User: Which surface of this FeoA family protein from Eggerthellaceae does the nanobody cover?

Target: MKLSDARTGSAHTITACHASGPARARLDSLGLVVGERVDVLSSSWAGLILEIKGSRLALCKAVADTMEVSA

Starting nanobody: QVQLQESGGGLVQAGGSLRLSCAVSGSTSDIGITGWYRQAPGKQREFVASIDSGGTTKYRDSVKGRFTISRDNAKNTVYLQMNSLKPEDTAVYYCNAVPQVVRLRDGPWRYWGQGTQVTVSS

A model of the two together, with the target as the first chain:
Amino acid sequence: MKLSDARTGSAHTITACHASGPARARLDSLGLVVGERVDVLSSSWAGLILEIKGSRLALCKAVADTMEVSA
Amino acid sequence: QVQLQESGGGLVQAGGSLRLSCAVSGSTSDIGITGWYRQAPGKQREFVASIDSGGTTKYRDSVKGRFTISRDNAKNTVYLQMNSLKPEDTAVYYCNAVPQVVRLRDGPWRYWGQGTQVTVSS
Repeated sequence: MKLSDARTGSAHTITACHASGPARARLDSLGLVVGERVDVLSSSWAGLILEIKGSRLALCKAVADTMEVSA
Repeated sequence: QVQLQESGGGLVQAGGSLRLSCAVSGSTSDIGITGWYRQAPGKQREFVASIDSGGTTKYRDSVKGRFTISRDNAKNTVYLQMNSLKPEDTAVYYCNAVPQVVRLRDGPWRYWGQGTQVTVSS
């Protein structure tokens, strides 16, 4: 499923990332890589707030659309 | 790290037009969505329009067909063309930007401009 469709309070594992270039490099440097567990702390029209290894990240919906996660 | 500066507000008669500009500076490659909100005195701030990095636009129903949001990537500027203005469009208009991704310790996840006043007289 796409990360952008994940609901508040859900947890998932990243299965694919379709971003490229500098956007992919930034996602990689923040730990948003295939195989990583993410907790969705909130999901709204503006984007998602995630938790990964104790760090909180905010992603806009457009970037979340490039990420796939386990159901 | 991202700064927003609105311009183009003013006083206009009903039926008139204005074009608002939002100049985006700083780490502009990090922006995923840019948009406009407005707030009239005594009312809640309300969504007007947005454009994402892929060019997808969204509009509040009451402005659809009258307002057009667009982006000039070379100038890092987002525009709101407002046509057929009505007195109920009177408000302070705020530019808003949402980062593609940000670590919350490193900055806010939304950026706001200072606002520009739009007044539509009858």

Reply: It covers a largely hydrophobic patch running from the target's Trp45 loop, across the strand from Arg56 to Cys60, to the helix bearing Arg26 and Leu30. The binder's CDR3 loop pairs with that strand through backbone hydrogen bonds. Numbering is sequential along each chain, rather than by an antibody scheme. All structures and binding effects here are predictions, not measurements.

User: Does changing glutamine 100 to leucine in CDR3 gain or lose predicted affinity?

Reply: It loses predicted affinity. Glutamine hydrogen-bonds to the target's Arg26, rests against Val63 and pairs backbones with Cys60. The leucine candidate has no reliable pose, so I can only infer that the Arg26 bond matters in this background.

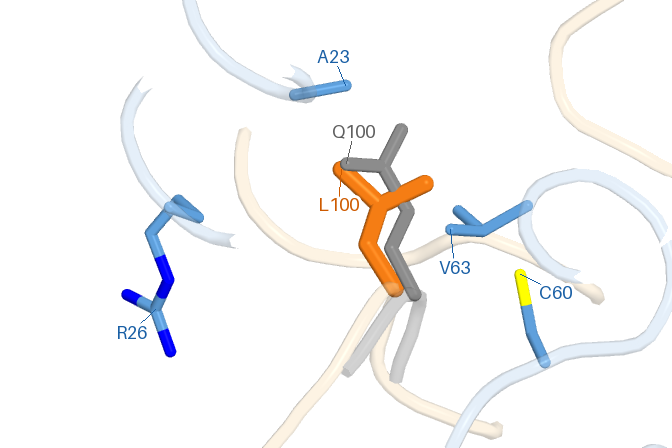
Glutamine 100 to leucine near Arg26, Cys60 and Val63, with the old side chain gray, the new one orange and target residues blue. Throughout, dashed lines are the polar contacts of just the one model drawn; the text counts only contacts that most of the models share.

User: True or false: serine 50 to alanine, in CDR2, weakens predicted binding.

Reply: False; predicted binding barely shifts. Neither residue touches the target consistently, so the hydroxyl seems dispensable. The starting design remains the incumbent.

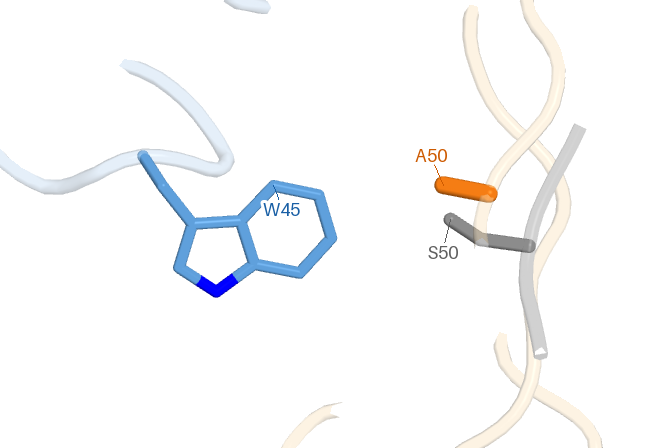
Serine 50 to alanine, with the target's Trp45.

User: Does arginine 103 to asparagine, in CDR3, make the modelled association less stable?

Reply: No, modelled stability is about the same. Both side chains lie against the target's Leu57, a contact that apparently needs no positive charge.

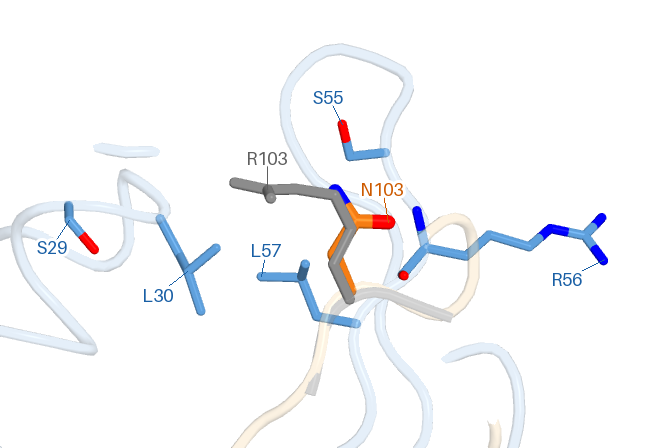
Arginine 103 to asparagine, with the target's Leu30 and Leu57.

User: Describe the change in predicted affinity from aspartate 30 to histidine in CDR1.

Reply: Predicted affinity holds steady. Aspartate only grazes the target's Arg26, whereas histidine packs against it and forms a hydrogen bond. The binder's Ile33 also reaches the target's Ala62. These added contacts bring no clear benefit, and aspartate stays.

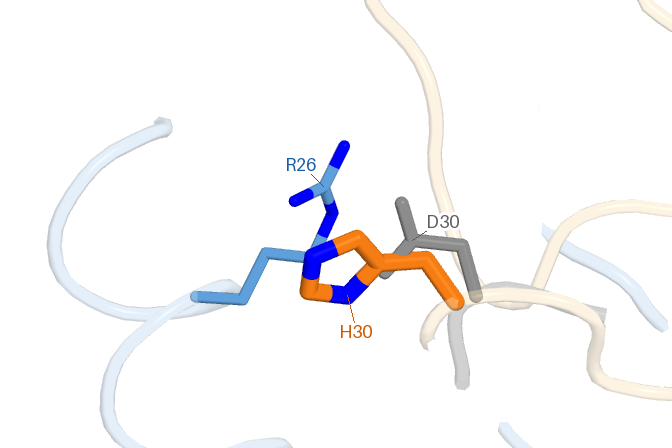
Aspartate 30 to histidine, with the target's Arg26.

User: Is affinity expected to rise or fall with arginine 103 to histidine?

Reply: It is expected to fall. Arginine lies along the target's Leu57, but the histidine candidate cannot be placed with confidence. Since asparagine is tolerated, the ring's shape is a likelier culprit than the lost charge.

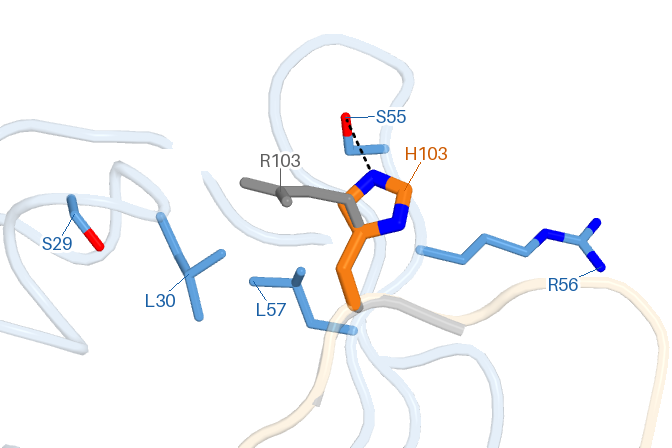
Arginine 103 to histidine, with the target's Leu30 and Leu57.

User: True or false: tryptophan 109 to methionine, in CDR3, makes a weaker binder in the model.

Reply: False; modelled binding hardly moves. Tryptophan covers the target's Ala46, Gly47 and Ala58. Methionine keeps Ala58 and trades the others for Ile49, which may compensate. The incumbent keeps tryptophan.

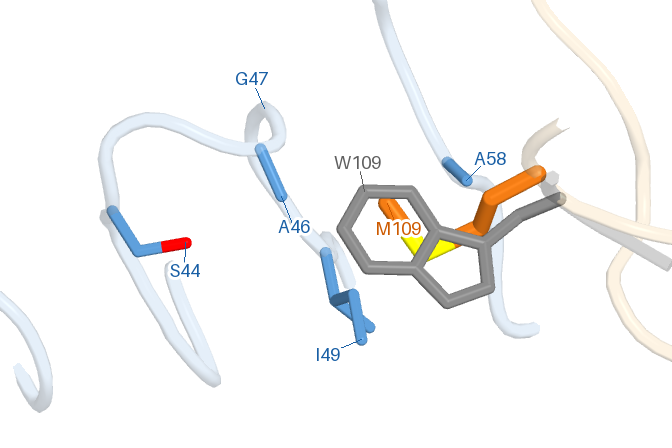
Tryptophan 109 to methionine, with the target's Ala46, Gly47, Ile49 and Ala58.

User: Is the complex predicted to be less stable with serine 53 to valine in CDR2?

Reply: No, its predicted stability is much the same. Neither side chain makes a lasting contact with the target, so the added hydrophobic bulk seems to have nothing to bury against.

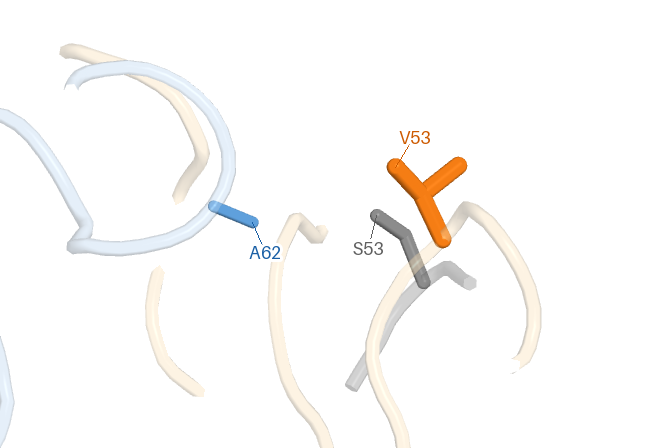
Serine 53 to valine, with the target's Ala62.

User: What does proline 99 to valine, in CDR3, do to predicted affinity?

Reply: Predicted affinity rises, and this candidate becomes the incumbent. Both residues merely brush the target's Cys60, so contacts don't explain the gain. Valine favors an extended backbone and may help the loop settle along the target's strand.

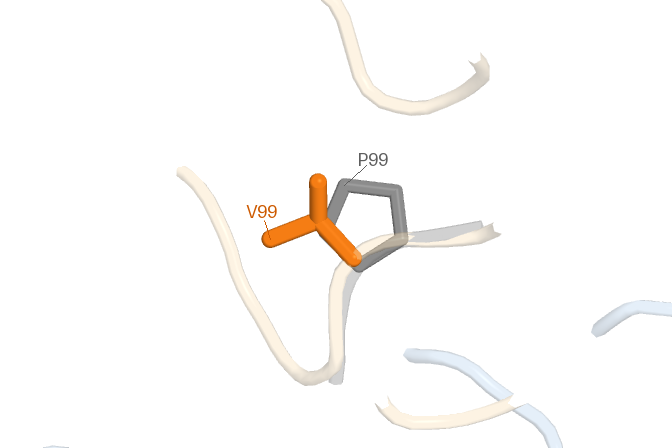
Proline 99 to valine, with no target residue close enough to draw.

User: With Val99 in place, does glutamine 100 to leucine gain or lose predicted affinity?

Reply: It gains predicted affinity and is carried forward. In this background glutamine already lacks its bond to the target's Arg26, touching Cys60 and Val63 instead. Leucine keeps the Cys60 backbone bond and the Val63 contact, while the binder's Ile33 picks up the target's Ala46. With no polar partner to lose, a hydrophobic side chain plausibly fits better.

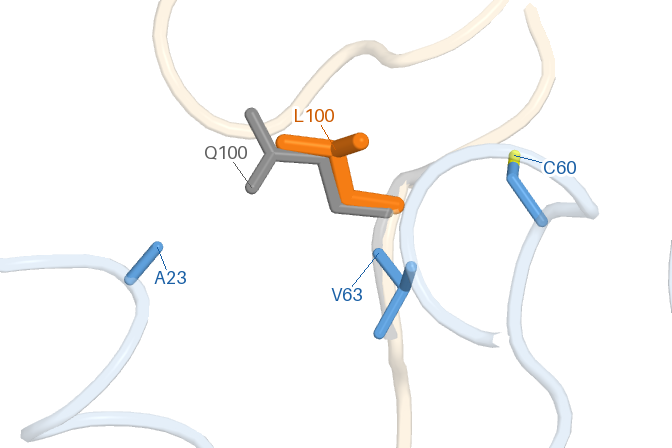
Glutamine 100 to leucine, with the target's Ala23, Cys60 and Val63.

User: True or false: tryptophan 109 to methionine weakens this incumbent's predicted binding.

Reply: True, it is predicted to be far weaker. Tryptophan now spans the target's Ala46, Gly47, Ala58 and Leu59. Methionine gives up the first two and reaches Cys60, without the Ile49 contact it made earlier. The binder's Ile33 loses the target's Ala46 and Cys60, and framework Phe47 loses Trp45. In this pose, the broad ring seems to support neighboring contacts too.

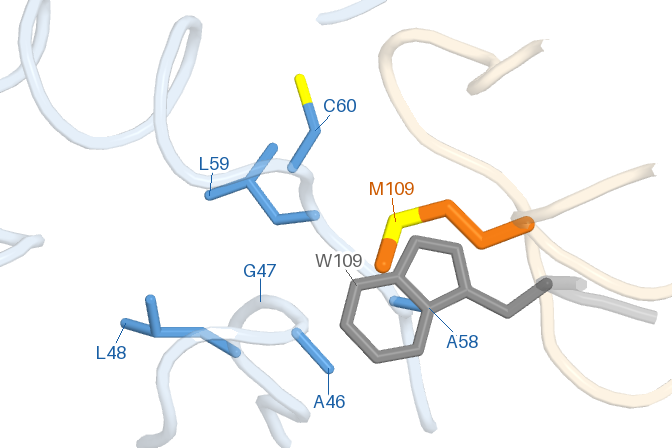
Tryptophan 109 to methionine, with the target's Ala46, Gly47, Ala58, Leu59 and Cys60.

User: Does arginine 105 to lysine, in CDR3, destabilize the modelled association?

Reply: No, modelled stability is about level. The charge is preserved and neither residue steadily engages the target. Arginine stays.

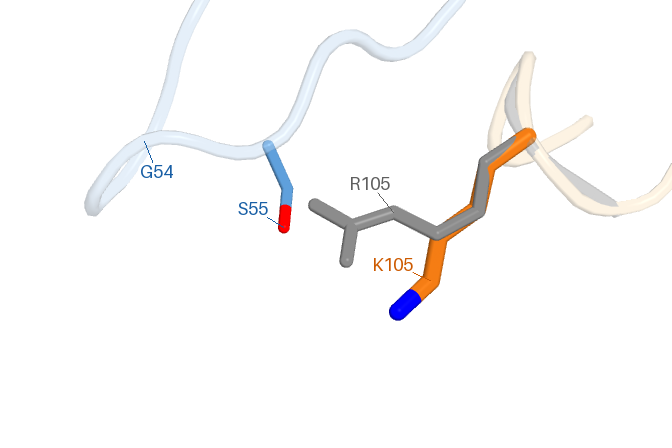
Arginine 105 to lysine, with the target's Gly54 and Ser55.

User: How does predicted affinity respond to glycine 32 to proline in CDR1?

Reply: Predicted affinity falls sharply. Glycine scarcely touches the target's Cys60, and the proline candidate has no dependable pose. Proline's restricted backbone may distort the loop just before the binder's Ile33.

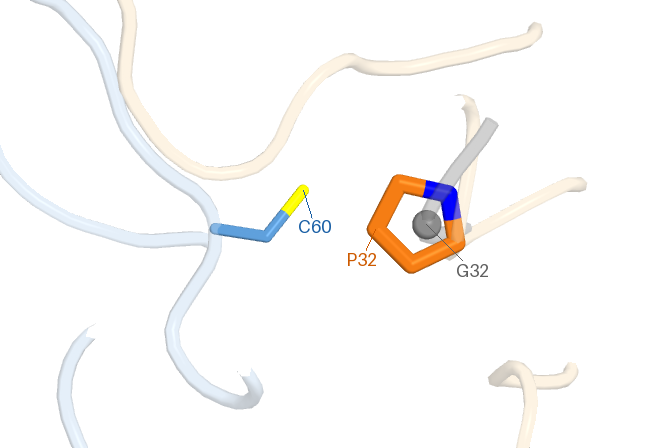
Glycine 32 to proline, laid onto the incumbent's pose, with the target's Cys60.

User: Does isoleucine 33 to valine, next door, gain or lose affinity in the model?

Reply: It loses modelled affinity. Isoleucine sits against the target's Ala46 and Cys60, while valine only skims Cys60. One carbon fewer appears to leave it short of this nonpolar patch.

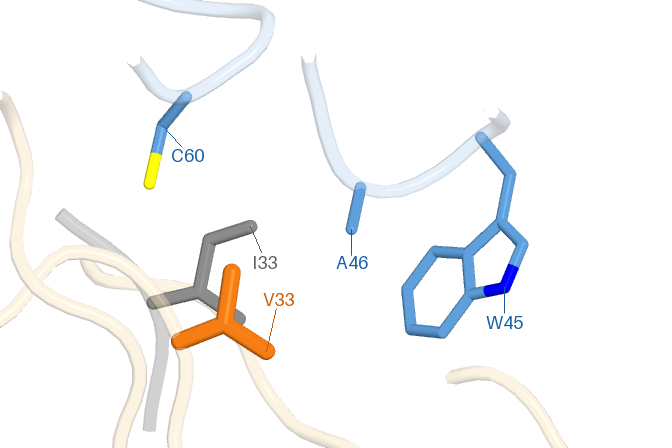
Isoleucine 33 to valine, with the target's Trp45, Ala46 and Cys60.

User: True or false: leucine 100 to arginine is expected to weaken binding.

Reply: True, weaker binding is expected. Arginine retains the backbone bond to the target's Cys60 and the Val63 contact, but the binder's Ile33 loses the target's Ala46. A charged group may be a poor neighbor for hydrophobic Val63.

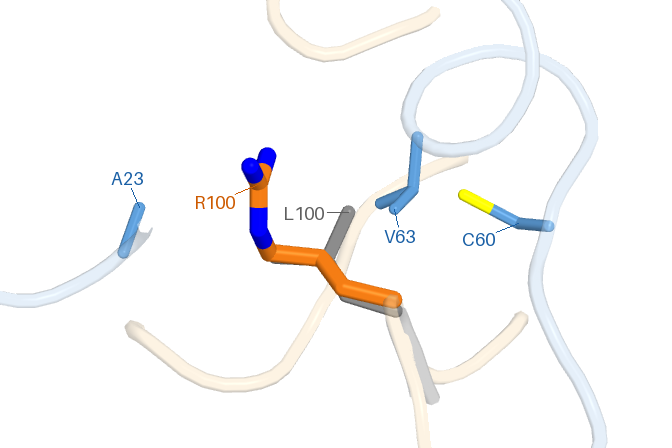
Leucine 100 to arginine, with the target's Ala23, Cys60 and Val63.

User: Does valine 101 to alanine, in CDR3, make the predicted association less stable?

Reply: Yes, it is predicted to be less stable. Valine nestles among the target's Leu27, Leu30 and Leu59. Alanine makes only glancing contacts, probably leaving that hydrophobic pocket underfilled, even though the binder's Trp109 gains the target's Ile49.

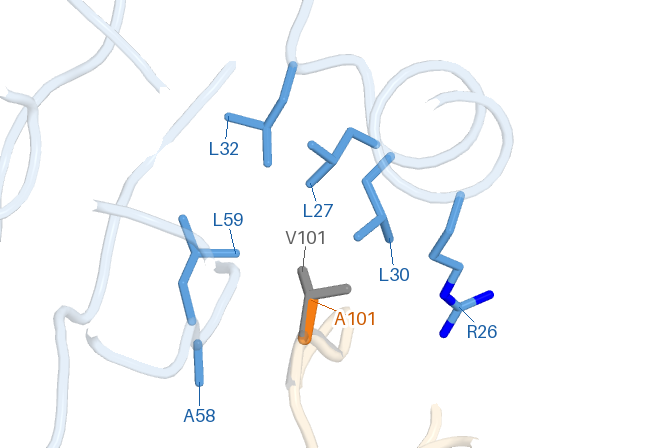
Valine 101 to alanine, with the target's Leu27, Leu30 and Leu59.

User: Describe the effect of tryptophan 109 to leucine on predicted affinity.

Reply: Predicted affinity drops steeply. Like methionine in this background, leucine leaves the target's Ala46 and Gly47 for Cys60, and the binder's Ile33 and Phe47 lose the same contacts. The binder's Arg103 also nears the target's Arg26, bringing like charges together. New contacts from the binder's Leu100 to the target's Ala23, and from Arg110 to the target's Ala46 backbone, don't make up the difference.

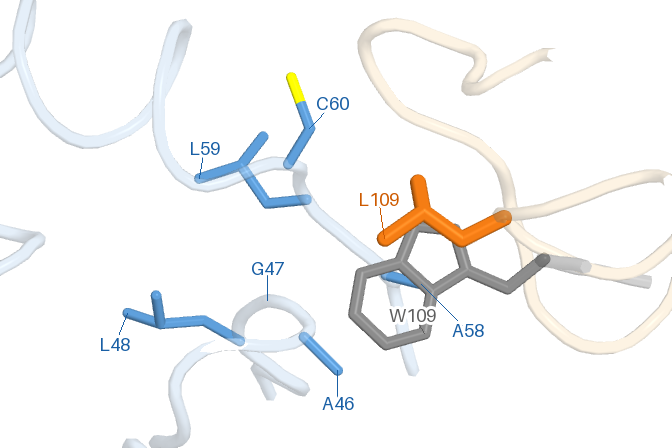
Tryptophan 109 to leucine, with the target's Ala46, Gly47, Ala58, Leu59 and Cys60.

User: Is arginine 103 to lysine predicted to gain or lose affinity?

Reply: It is predicted to lose affinity. Arginine now touches the target's Leu30 and Leu57, and lysine keeps only Leu30. Because asparagine held Leu57 and was tolerated earlier, that contact may matter more than charge.

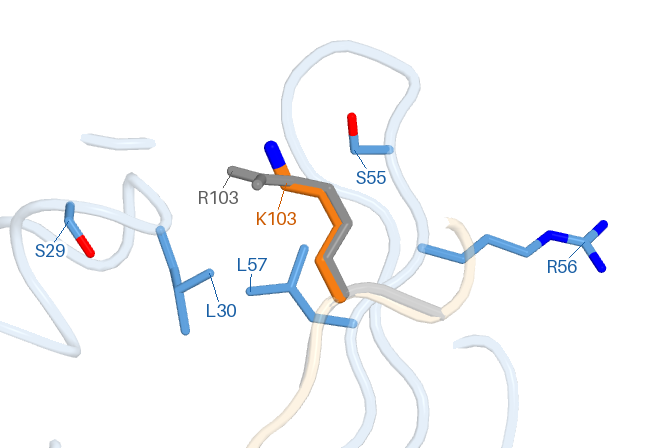
Arginine 103 to lysine, with the target's Leu30 and Leu57.

User: True or false: isoleucine 33 to lysine weakens computed binding.

Reply: True, computed binding weakens. Lysine abandons the target's Ala46 and Cys60 and just grazes Trp45. The binder's Phe47 and Lys58 both lose the target's Trp45, although Arg103 gains Ser55. This nonpolar spot seems ill suited to a charge.

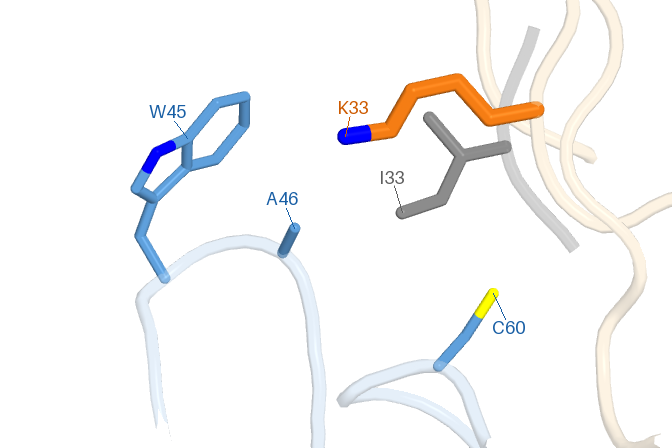
Isoleucine 33 to lysine, with the target's Trp45, Ala46 and Cys60.

User: Does serine 50 to alanine make this incumbent's modelled association less stable?

Reply: No, the modelled association becomes more stable, and the substitution is kept. Serine now lightly touches the target's Trp45, and alanine packs against it, though the binder's Phe47 loses that contact. A methyl group probably suits the aromatic ring better than a hydroxyl, an advantage absent when this position made no steady contact.

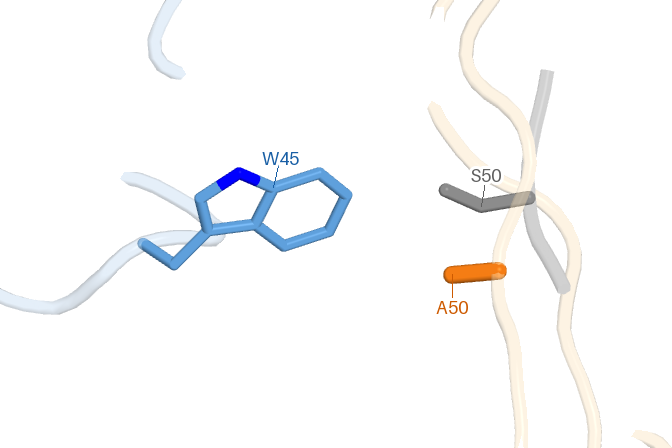
Serine 50 to alanine, with the target's Trp45.

User: Which design comes out best?

Reply: The one combining proline 99 to valine, glutamine 100 to leucine and serine 50 to alanine. It is predicted to bind far better than the start, with a confidently modelled interface.

Best design: QVQLQESGGGLVQAGGSLRLSCAVSGSTSDIGITGWYRQAPGKQREFVAAIDSGGTTKYRDSVKGRFTISRDNAKNTVYLQMNSLKPEDTAVYYCNAVVLVVRLRDGPWRYWGQGTQVTVSS

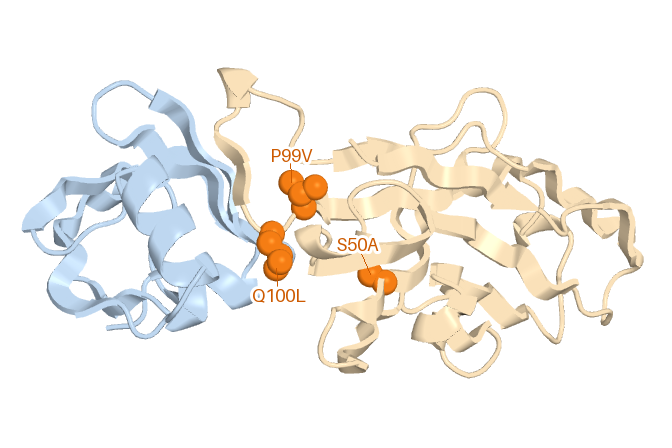
The final complex, with the target pale blue, the binder pale orange and the side chains that differ from the start as orange spheres.

User: What does this target want from a binder?

Reply: The predictions favor an extended CDR3 whose Leu100, Val102 and Leu104 pair backbones with the target's Cys60, Ala58 and Arg56, with valine preferred to proline at 99. Hydrophobic side chains flank that pairing: the binder's Leu100 on the target's Val63, Val101 on Leu30 and Leu59, and Leu104 on Ile49. The binder's Arg103 covers the target's Leu30 and Leu57 and bonds to the Ser29 backbone.

Around the target's Trp45 and Ala46, they favor a broad aromatic ring at binder position 109, isoleucine's full length at 33 and a small nonpolar residue at 50. They disfavor proline at 32, positive charge at 33 or 100, histidine or lysine at 103, and smaller side chains at 33, 101 or 109. The preferences at 50, 100 and 109 emerge only after other substitutions, so each should be judged in its own background.